Substitutions in a minibinder against a Bacillales SLAP domain-containing protein

The binder covers a patch of β-strands and adjoining loops on its target, a SLAP domain-containing protein from Bacillales. This 64-residue minibinder lays a helix over largely nonpolar side chains and pairs its first strand with a target strand. All structures and binding effects described here are computed, not measured.

Target sequence: MMSFFGKRDKGINGRNAIAASNEHDVQAEFVRTSLMFHGDCDITKQEEYVYRFHHQKLPALKPNQISISGVKLTREEEDVIIVAFIRNSLEKAIRFEIVDIMIVDENGCVWAKKAFDLSSLGEIPALSSIVWRFLFEAGDILAESIPDEEWQIAFGWK

Starting binder sequence: MSEESLLEAFLKLLREAKKEGIKNIKDTYIEFKDDGIYITLKYEDDSDKDRYYSLNLPLKELEE

Here is the predicted structure of the unmutated complex.
Amino acid sequence: MMSFFGKRDKGINGRNAIAASNEHDVQAEFVRTSLMFHGDCDITKQEEYVYRFHHQKLPALKPNQISISGVKLTREEEDVIIVAFIRNSLEKAIRFEIVDIMIVDENGCVWAKKAFDLSSLGEIPALSSIVWRFLFEAGDILAESIPDEEWQIAFGWK
Amino acid sequence: MSEESLLEAFLKLLREAKKEGIKNIKDTYIEFKDDGIYITLKYEDDSDKDRYYSLNLPLKELEE
């Protein structure tokens, strides 16, 4: 048994990657969150209705998940602004500090990346969502351009 | 040592997904479980069916 079994399939970070599954499995496990707006959010009733409409159309979460899902991408000269929902399906409030946000295309390529200080957001209550804006400046953009469509958000924190 | 482990895991997942030919990524999310954190990509295959591609990070490697 001197063979180095390890020259085979050691998983990423010492664990195996989980294979993709296309089954919309156990329906009873899906969770909805309530959309809330940050205290000084200055939006019109029409904008609020649009956000609630888009929020309701998002794929449902499972318990114990954090999701950041993009709503809109706007270009202003060399800047890019993303509006996204941050959804918390945990049964407890969460609080963010520094969160890395990446804009990725449908092929998984990273087009922009920036660390955001979300301390001012405060707590997101259990089973709640909030809409937030993320500004990417020219130095945060890794590609010559960012696609107007077919983009997603990937994220992580320390 | 692991202050950016979630971000590095996302980047590794994206690189592996690209090697596997995964396209049409539609959503990403993080799930907290008893045995670790799971980072998942939701994508559509060529038949417009939702598929999921995930990476597990054991709690032992997280300073949560």
């Amino acid at each position: 048994m001197m063979s180095f079994f390890g020259k085979r399939d050691k998983g990423i970070n010492g664990r195996n990657a989980i294979a993709a599954s296309n089954e919309h499995d156990v329906q009873a496990e899906f969770v909805r969150t309530s959309l809330m707006f940050h205290g000084d959010c200055d939006i019109t009733k029409q904008e609020e209705y649009v956000y609630r409409f888009h929020h309701q159309k998002l794929p449902a979460l499972k318990p114990n998940q954090i999701s950041i899902s993009g709503v809109k991408l706007t270009r202003e000269e060399e800047d890019v602004i993303i509006v996204a929902f941050i959804r918390n399906s945990l049964e407890k409030a969460i609080r963010f500090e520094i969160v890395d946000i990446m804009i990725v295309d449908e092929n998984g390529c990273v087009w922009a990346k920036k660390a955001f200080d979300l301390s001012s957001l405060g707590e997101i209550p259990a089973l709640s969502s909030i809409v937030w804006r993320f500004l990417f400046e020219a130095g945060d953009i890794l590609a010559e351009s960012i696609p107007d469509e077919e983009w997603q958000i990937a994220f992580g924190w320390k | 040592m692991s202050e950016e482990s979630l971000l590095e895991a996302f980047l590794k997942l994206l690189r592996e997904a690209k090697k596997e030919g995964i396209k049409n990524i539609k959503d990403t999310y993080i799930e907290f479980k008893d045995d670790g954190i799971y980072i998942t990509l939701k994508y559509e295959d060529d038949s417009d069916k939702d598929r999921y591609y995930s990476l597990n990070l054991p709690l032992k490697e997280l300073e949560e």

Each variant is built on and compared with the working design, the best so far. Substitutions always refer to the binder.

1. p.Asn56Arg replaces a third-strand residue that rests against target Ile18. Modeling suggests that the binder gains affinity. The pose shifts and arginine finds no lasting partner, so the contacts leave the gain unexplained. This variant becomes the working design.

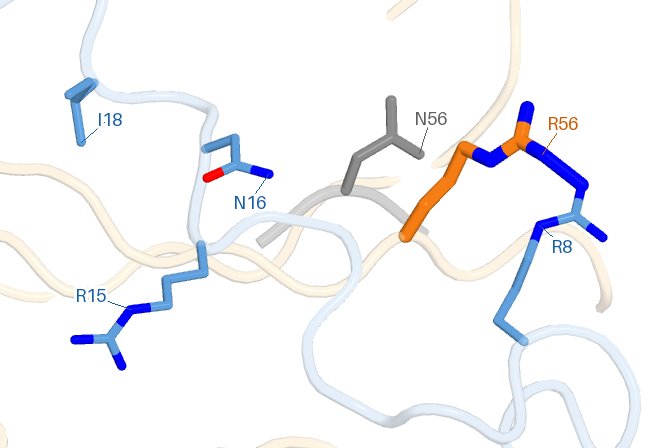
p.Asn56Arg near target Arg15, Asn16 and Ile18, with the old side chain gray, the new one orange and target residues blue. Dashes in these pictures mark polar contacts in a single prediction; the text follows the consensus of the predictions, so the two can differ.

2. p.Ser5His, p.Lys18Glu and p.Ile30Leu are combined. Ser5 touches target Lys158, Lys18 grazes target Asn107 and Cys109, and Ile30 pairs its backbone with target Ile66 while contacting Phe155 and Trp157. Of variant and working design, the latter is by far the better predicted binder. No reliable pose emerges. Losing a β-branched, strand-favoring residue at position 30 may contribute, but its effect is not isolated.

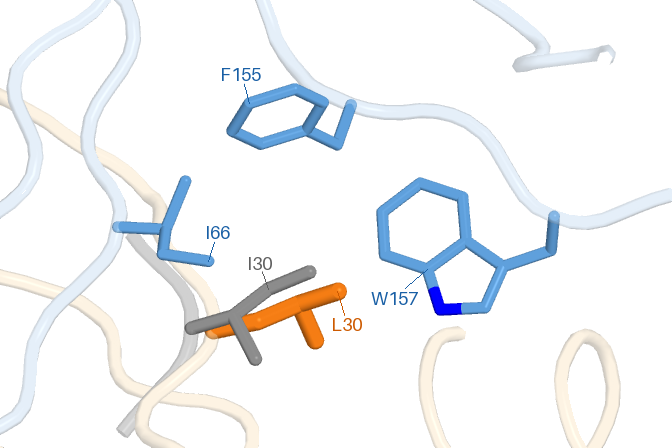
p.Ile30Leu with target Ile66, Phe155 and Trp157.

3. p.Glu16Leu and p.Leu59Asn alter residues without stable target contacts, while p.Thr28Ile replaces one that hydrogen-bonds to the backbone of target Ile153. Predicted affinity stands below that of the working design. The pose is uncertain. Isoleucine lacks threonine's hydroxyl, one plausible cause among the three changes.

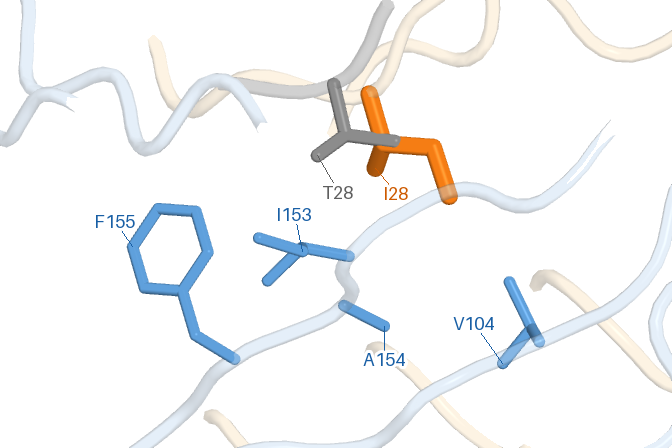
p.Thr28Ile with target Val104, Ile153, Ala154 and Phe155.

4. p.Phe10Ile, p.Glu20Ala and p.Tyr52Arg are introduced together. Phe10 lies against target Ala154 and Phe155, Glu20 has no regular partner, and Tyr52 brushes target Ser21. Relative to the working design, the modeled interaction is much weaker. The binder cannot be placed with confidence, perhaps because isoleucine fills the space of the aromatic ring poorly.

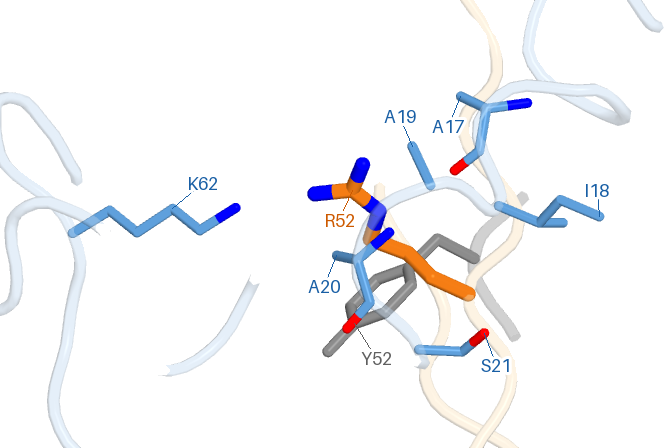
p.Tyr52Arg, overlaid on the earlier pose, with target Ala20, Ser21 and Lys62.

5. p.Glu4Gln, p.Glu31Arg and p.Pro58Gly follow. Glu4 skims target Phe4, Glu31 hydrogen-bonds to target Gln65, and Pro58 makes no steady contact. Association is predicted to be disfavored relative to the working design. Arg31 loses the hydrogen bond and approaches target Lys62, where like charges may repel. Gln4 and Gly58 have no stable partners, and binder Leu6 leaves target Trp157 as the pose moves.

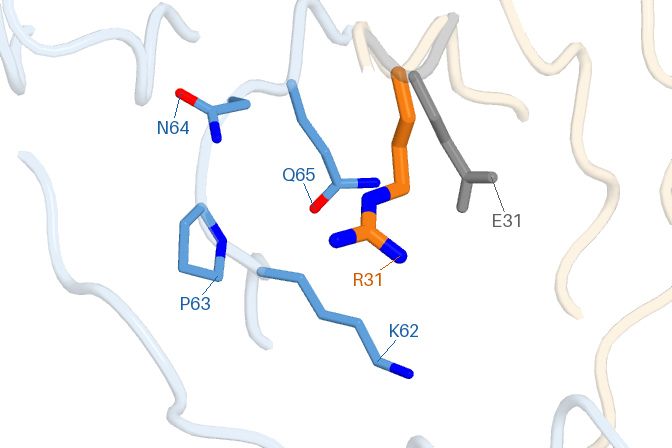
p.Glu31Arg with target Lys62, Asn64 and Gln65.

6. p.Tyr29Ile replaces a first-strand ring lying on target Gln65 and Ser67. The variant is expected to engage the target about as strongly as the working design. Ile29 keeps only the Gln65 contact, and in the shifted pose binder Lys42 hydrogen-bonds to the backbone of target Ala60. The ring appears dispensable, but the substitution is not retained here.

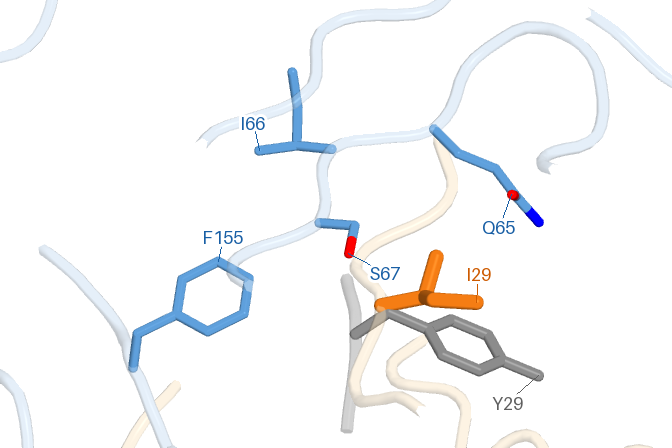
p.Tyr29Ile with target Gln65, Ile66 and Ser67.

7. p.Leu7Ala and p.Leu11Val accompany p.Tyr29Ile. In the helix, Leu7 touches target Asp100, Met102 and Lys113, and Leu11 touches Met102; Tyr29 lies on target Gln65 and Ser67. Modeling suggests a large gain in affinity. Ala7 trades Lys113 for target Phe155, Val11 moves to target Val110, and Ile29 keeps Gln65. Binder Ser5, Thr28 and Lys42 gain hydrogen bonds to target Asp100 and the Ile68 and Ala60 backbones, respectively. Since p.Tyr29Ile alone is neutral, reduced bulk on the helix probably lets it seat better. All three substitutions are carried forward.

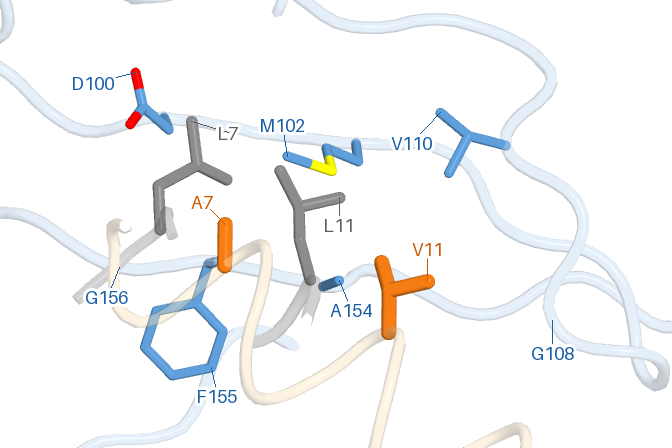
p.Leu7Ala and p.Leu11Val with target Asp100, Met102, Val110 and Phe155.

8. p.Phe10Tyr modifies the ring on target Ala154 and Phe155, and p.Lys42Ile replaces the residue contacting target Pro59 and the Ala60 backbone. The working design is predicted to be much the better binder of the two. Both new residues keep their packing partners, but the Ala60 hydrogen bond disappears, as does that between binder Thr28 and target Ile68. Tyrosine's hydroxyl may suit this nonpolar spot poorly, although the two changes cannot be separated.

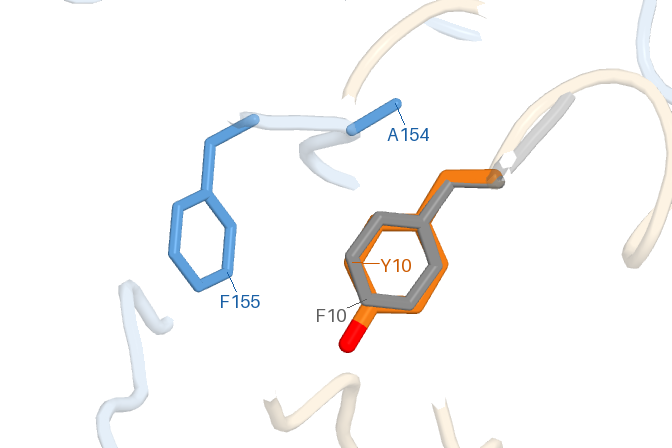
p.Phe10Tyr with target Ala154 and Phe155.

9. p.Tyr52Arg is now made alone, replacing a ring that rests on target Lys62. Computed affinity stands roughly level with that of the working design. Arg52 forms a salt bridge and backbone pairing with target Glu23, and binder Lys42 and Asp50 engage target Asp25. Its proximity to the positive Lys62 may offset these additions. Tyr52 stays.

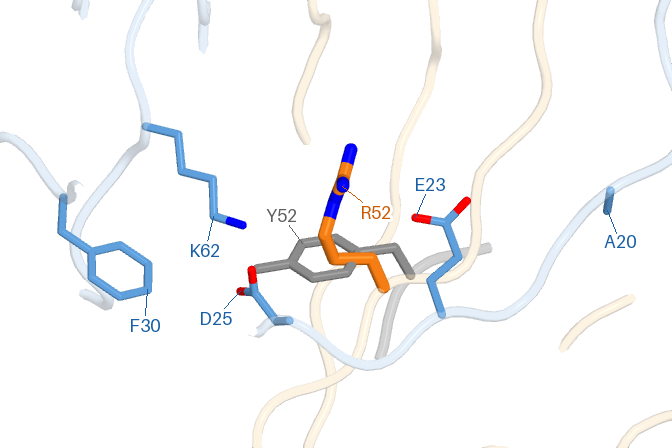
p.Tyr52Arg with target Glu23, Asp25 and Lys62.

10. p.Glu16Val and p.Tyr53Leu replace residues that now touch target Ile12 and, faintly, target Gly14 and Ala19, respectively. The modeled interaction is neither appreciably stronger nor weaker. Neither new side chain holds a contact, suggesting that the old ones contribute little. The working design is unchanged.

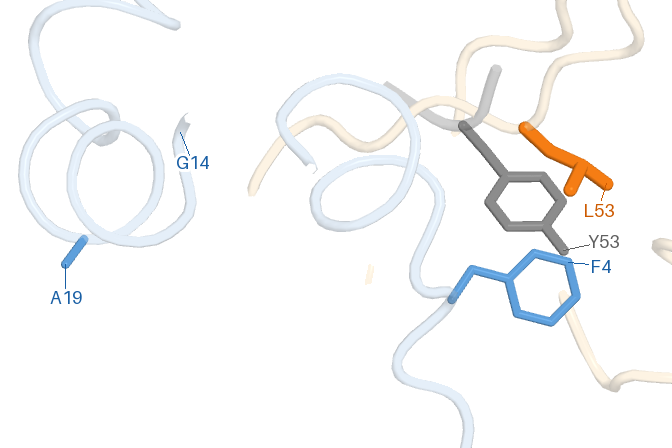
p.Tyr53Leu with target Phe4, Gly14 and Ala19.

11. p.Val11Leu restores the starting residue where valine touches target Val110. Predicted association is on par with the working design. Leucine also reaches target Met102 and Val104, while binder Ala7 loses Met102. Either side chain seems to fit, which points to position 7 as the likelier source of the gain in variant 7. Val11 is kept.

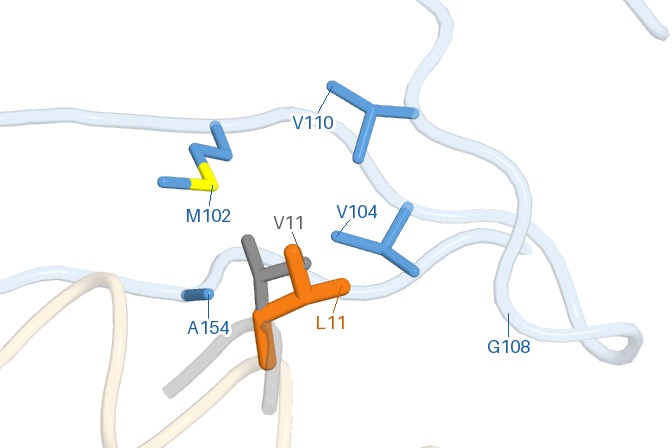
p.Val11Leu with target Met102, Val104 and Val110.

12. p.Glu61Asp shortens a loop residue with no regular target partner. The variant is predicted to engage the target about as strongly as before. Aspartate keeps the charge and likewise makes no steady contact, presumably explaining the similarity. It is not adopted.

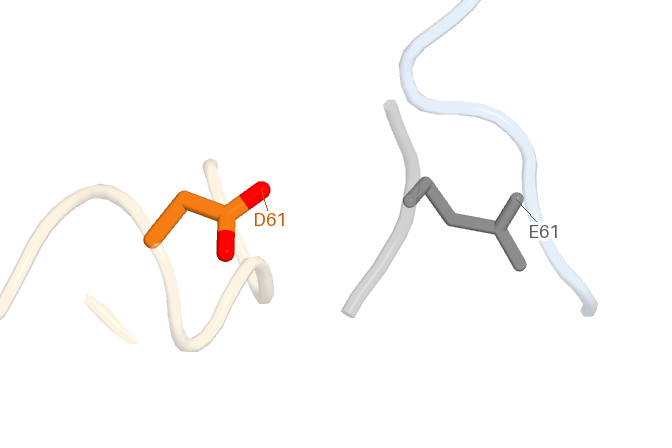
p.Glu61Asp, with the old binder overlaid on the new pose and no target residue near enough to draw.

13. p.Arg15Asn and p.Glu31Ser replace residues that hydrogen-bond to the backbone of target Gly108 and to target Gln65, respectively. Modeling suggests that the binder retains its affinity. Both bonds survive, so uncharged polar groups apparently suffice. Binder Val11 and Lys18 gain contacts as Ser5 and Leu6 lose some, and the working design stands.

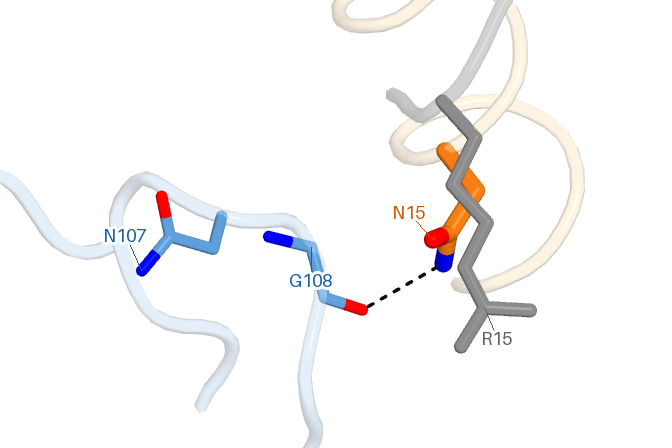
p.Arg15Asn with target Asn107 and Gly108.

14. p.Val11Thr and p.Leu55Phe alter residues lying against target Val110 and Gly11, respectively. Of the two designs, the variant is predicted to bind far less well. It has no dependable pose. A hydroxyl may be costly in the nonpolar patch that accepts valine or leucine, though the change at position 55 could also be responsible.

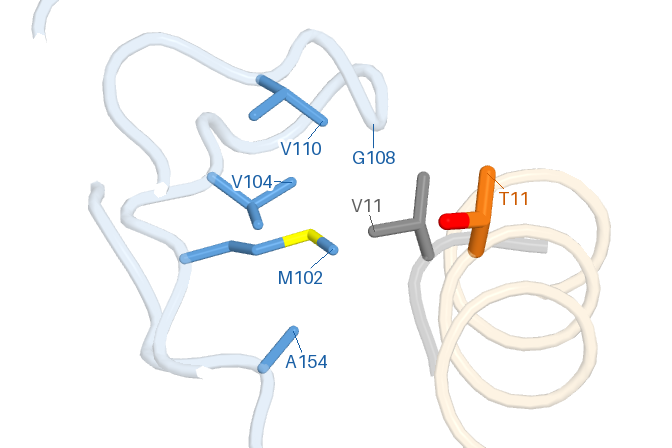
p.Val11Thr, overlaid on the earlier pose, with target Met102, Val104 and Val110.

15. p.Lys18Pro replaces a helix residue that hydrogen-bonds to target Asn107, and p.Leu55Ile changes the one touching target Gly11. Predicted affinity falls far below that of the working design. The pose is unresolved. Proline this late in a helix probably breaks its backbone hydrogen bonding, but this variant, like the previous one, also loses Leu55.

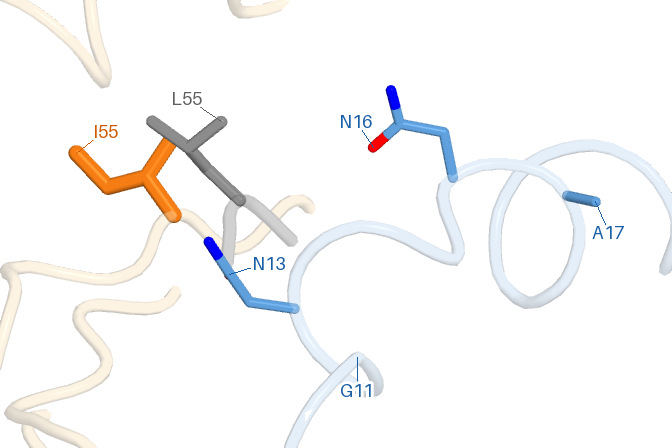
p.Leu55Ile with target Gly11, Asn13, Asn16 and Ala17.

16. p.Ala7Pro and p.Lys42Val are paired. Ala7 contacts target Asp100, Met102 and Phe155, while Lys42 touches target Pro59 and bonds to the Ala60 backbone. Relative to the working design, the modeled interaction is stronger. Pro7 adds target Ala154 and Gly156, and Val42 keeps only Pro59. The shifted pose brings binder Val11, Lys26 and Ile29 onto target Val104, Pro59 and Leu61, respectively, while binder Ser5 and Leu6 release target Asp100 and Trp157. Proline is well tolerated in a helix's first turn, and its compact ring may fill this site better, though neither change is tested alone. Both are carried forward; the Ala60 bond appears nonessential.

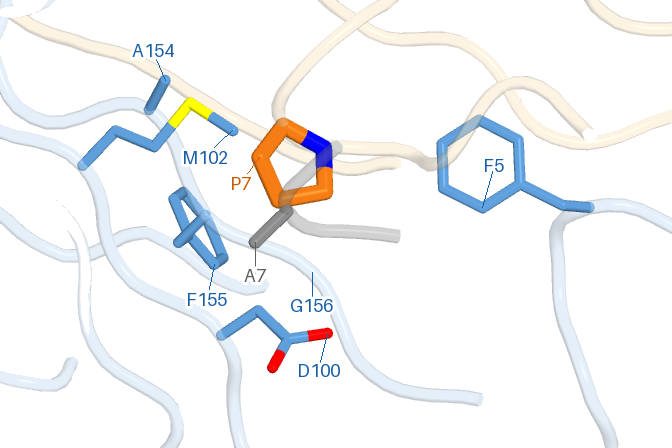
p.Ala7Pro with target Asp100, Met102, Ala154, Phe155 and Gly156.

17. p.Phe32Ile and p.Lys60Glu come next. Phe32 pairs its backbone with target Asn64 and touches target Trp157, whereas Lys60 has no steady partner. Computed association is on par with the working design. Ile32 retains Trp157 and Glu60 remains unengaged. The Asn64 pairing and binder Glu31's bond to target Gln65 lapse, suggesting some tolerance at this end of the strand. Neither substitution is kept.

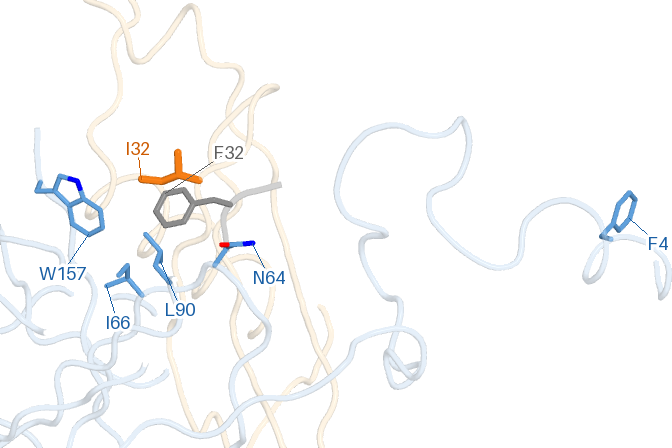
p.Phe32Ile with target Asn64, Ile66, Leu90 and Trp157.

18. p.Leu57Tyr enlarges a third-strand residue that makes no stable target contact. The variant is expected to engage the target about as strongly as the working design. Although the pose shifts, tyrosine finds no partner either, which probably explains the lack of effect. Leu57 remains.

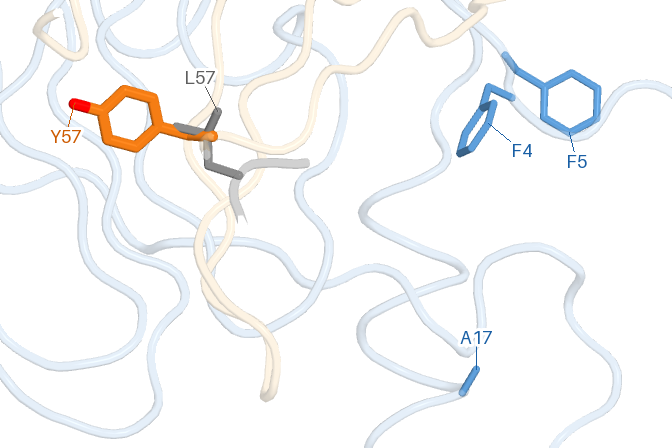
p.Leu57Tyr with target Phe4, Phe5 and Ala17.

19. p.Thr28Val replaces the residue that hydrogen-bonds to the backbones of target Ile68 and Ile153, and p.Tyr53Trp enlarges one that grazes target Ala20. Modeling suggests a large loss of affinity. Val28 instead touches target Phe155 and bonds through its backbone to Ser67, while Trp53 only brushes target Ser21. Binder Val11 and Tyr52 lose target Val104 and Lys62. Valine resembles threonine in shape, so the missing hydroxyl is the likely cause, consistent with variant 3, though neither variant isolates it.

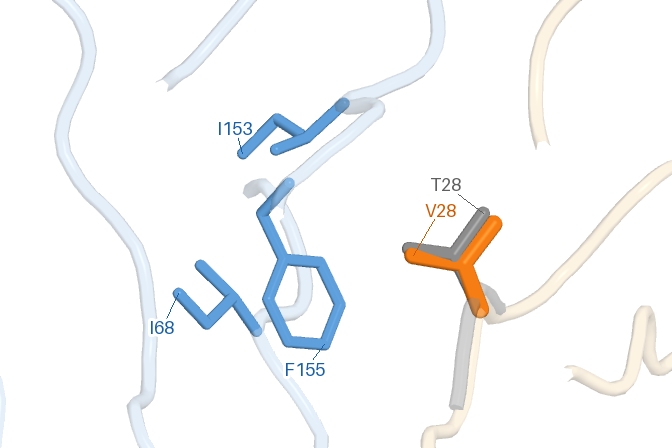
p.Thr28Val with target Ile68, Ile153 and Phe155.

The best design overall is variant 16, carrying p.Leu7Pro, p.Leu11Val, p.Tyr29Ile, p.Lys42Val and p.Asn56Arg. It is predicted to bind far better than the starting design, with a confidently modeled interface.

Final binder sequence: MSEESLPEAFVKLLREAKKEGIKNIKDTIIEFKDDGIYITLVYEDDSDKDRYYSLRLPLKELEE

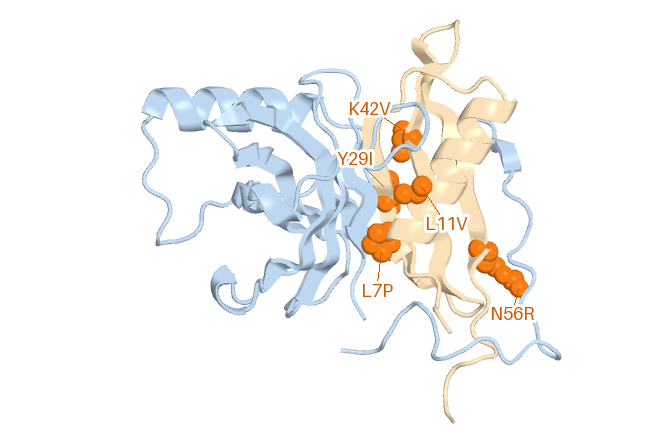
The final complex, with the target pale blue, the binder pale orange and side chains that differ from the start as orange spheres.

The predictions favor a binder that joins a closely seated helix to a paired strand. On the helix, they favor a compact residue at position 7 against target Asp100, Met102 and Phe155, phenylalanine at 10 over target Ala154 and Phe155, and valine or leucine at 11 against target Val110. On the strand, they favor Thr28, bonded to the target Ile68 and Ile153 backbones, and Ile30, paired with target Ile66 and packed on Phe155 and Trp157. Position 31 accepts glutamate or serine facing target Gln65, and positions 29 and 32 need not be aromatic. Arg56 is favored for reasons the contacts do not reveal, while extra polar contacts around position 52 bring no predicted benefit.

The features to avoid are inferred from combined substitutions and are therefore tentative: hydroxyl groups at binder positions 10 and 11, a nonpolar residue at 28, a positive charge at 31 beside target Lys62, proline late in the helix, and replacement of Leu55.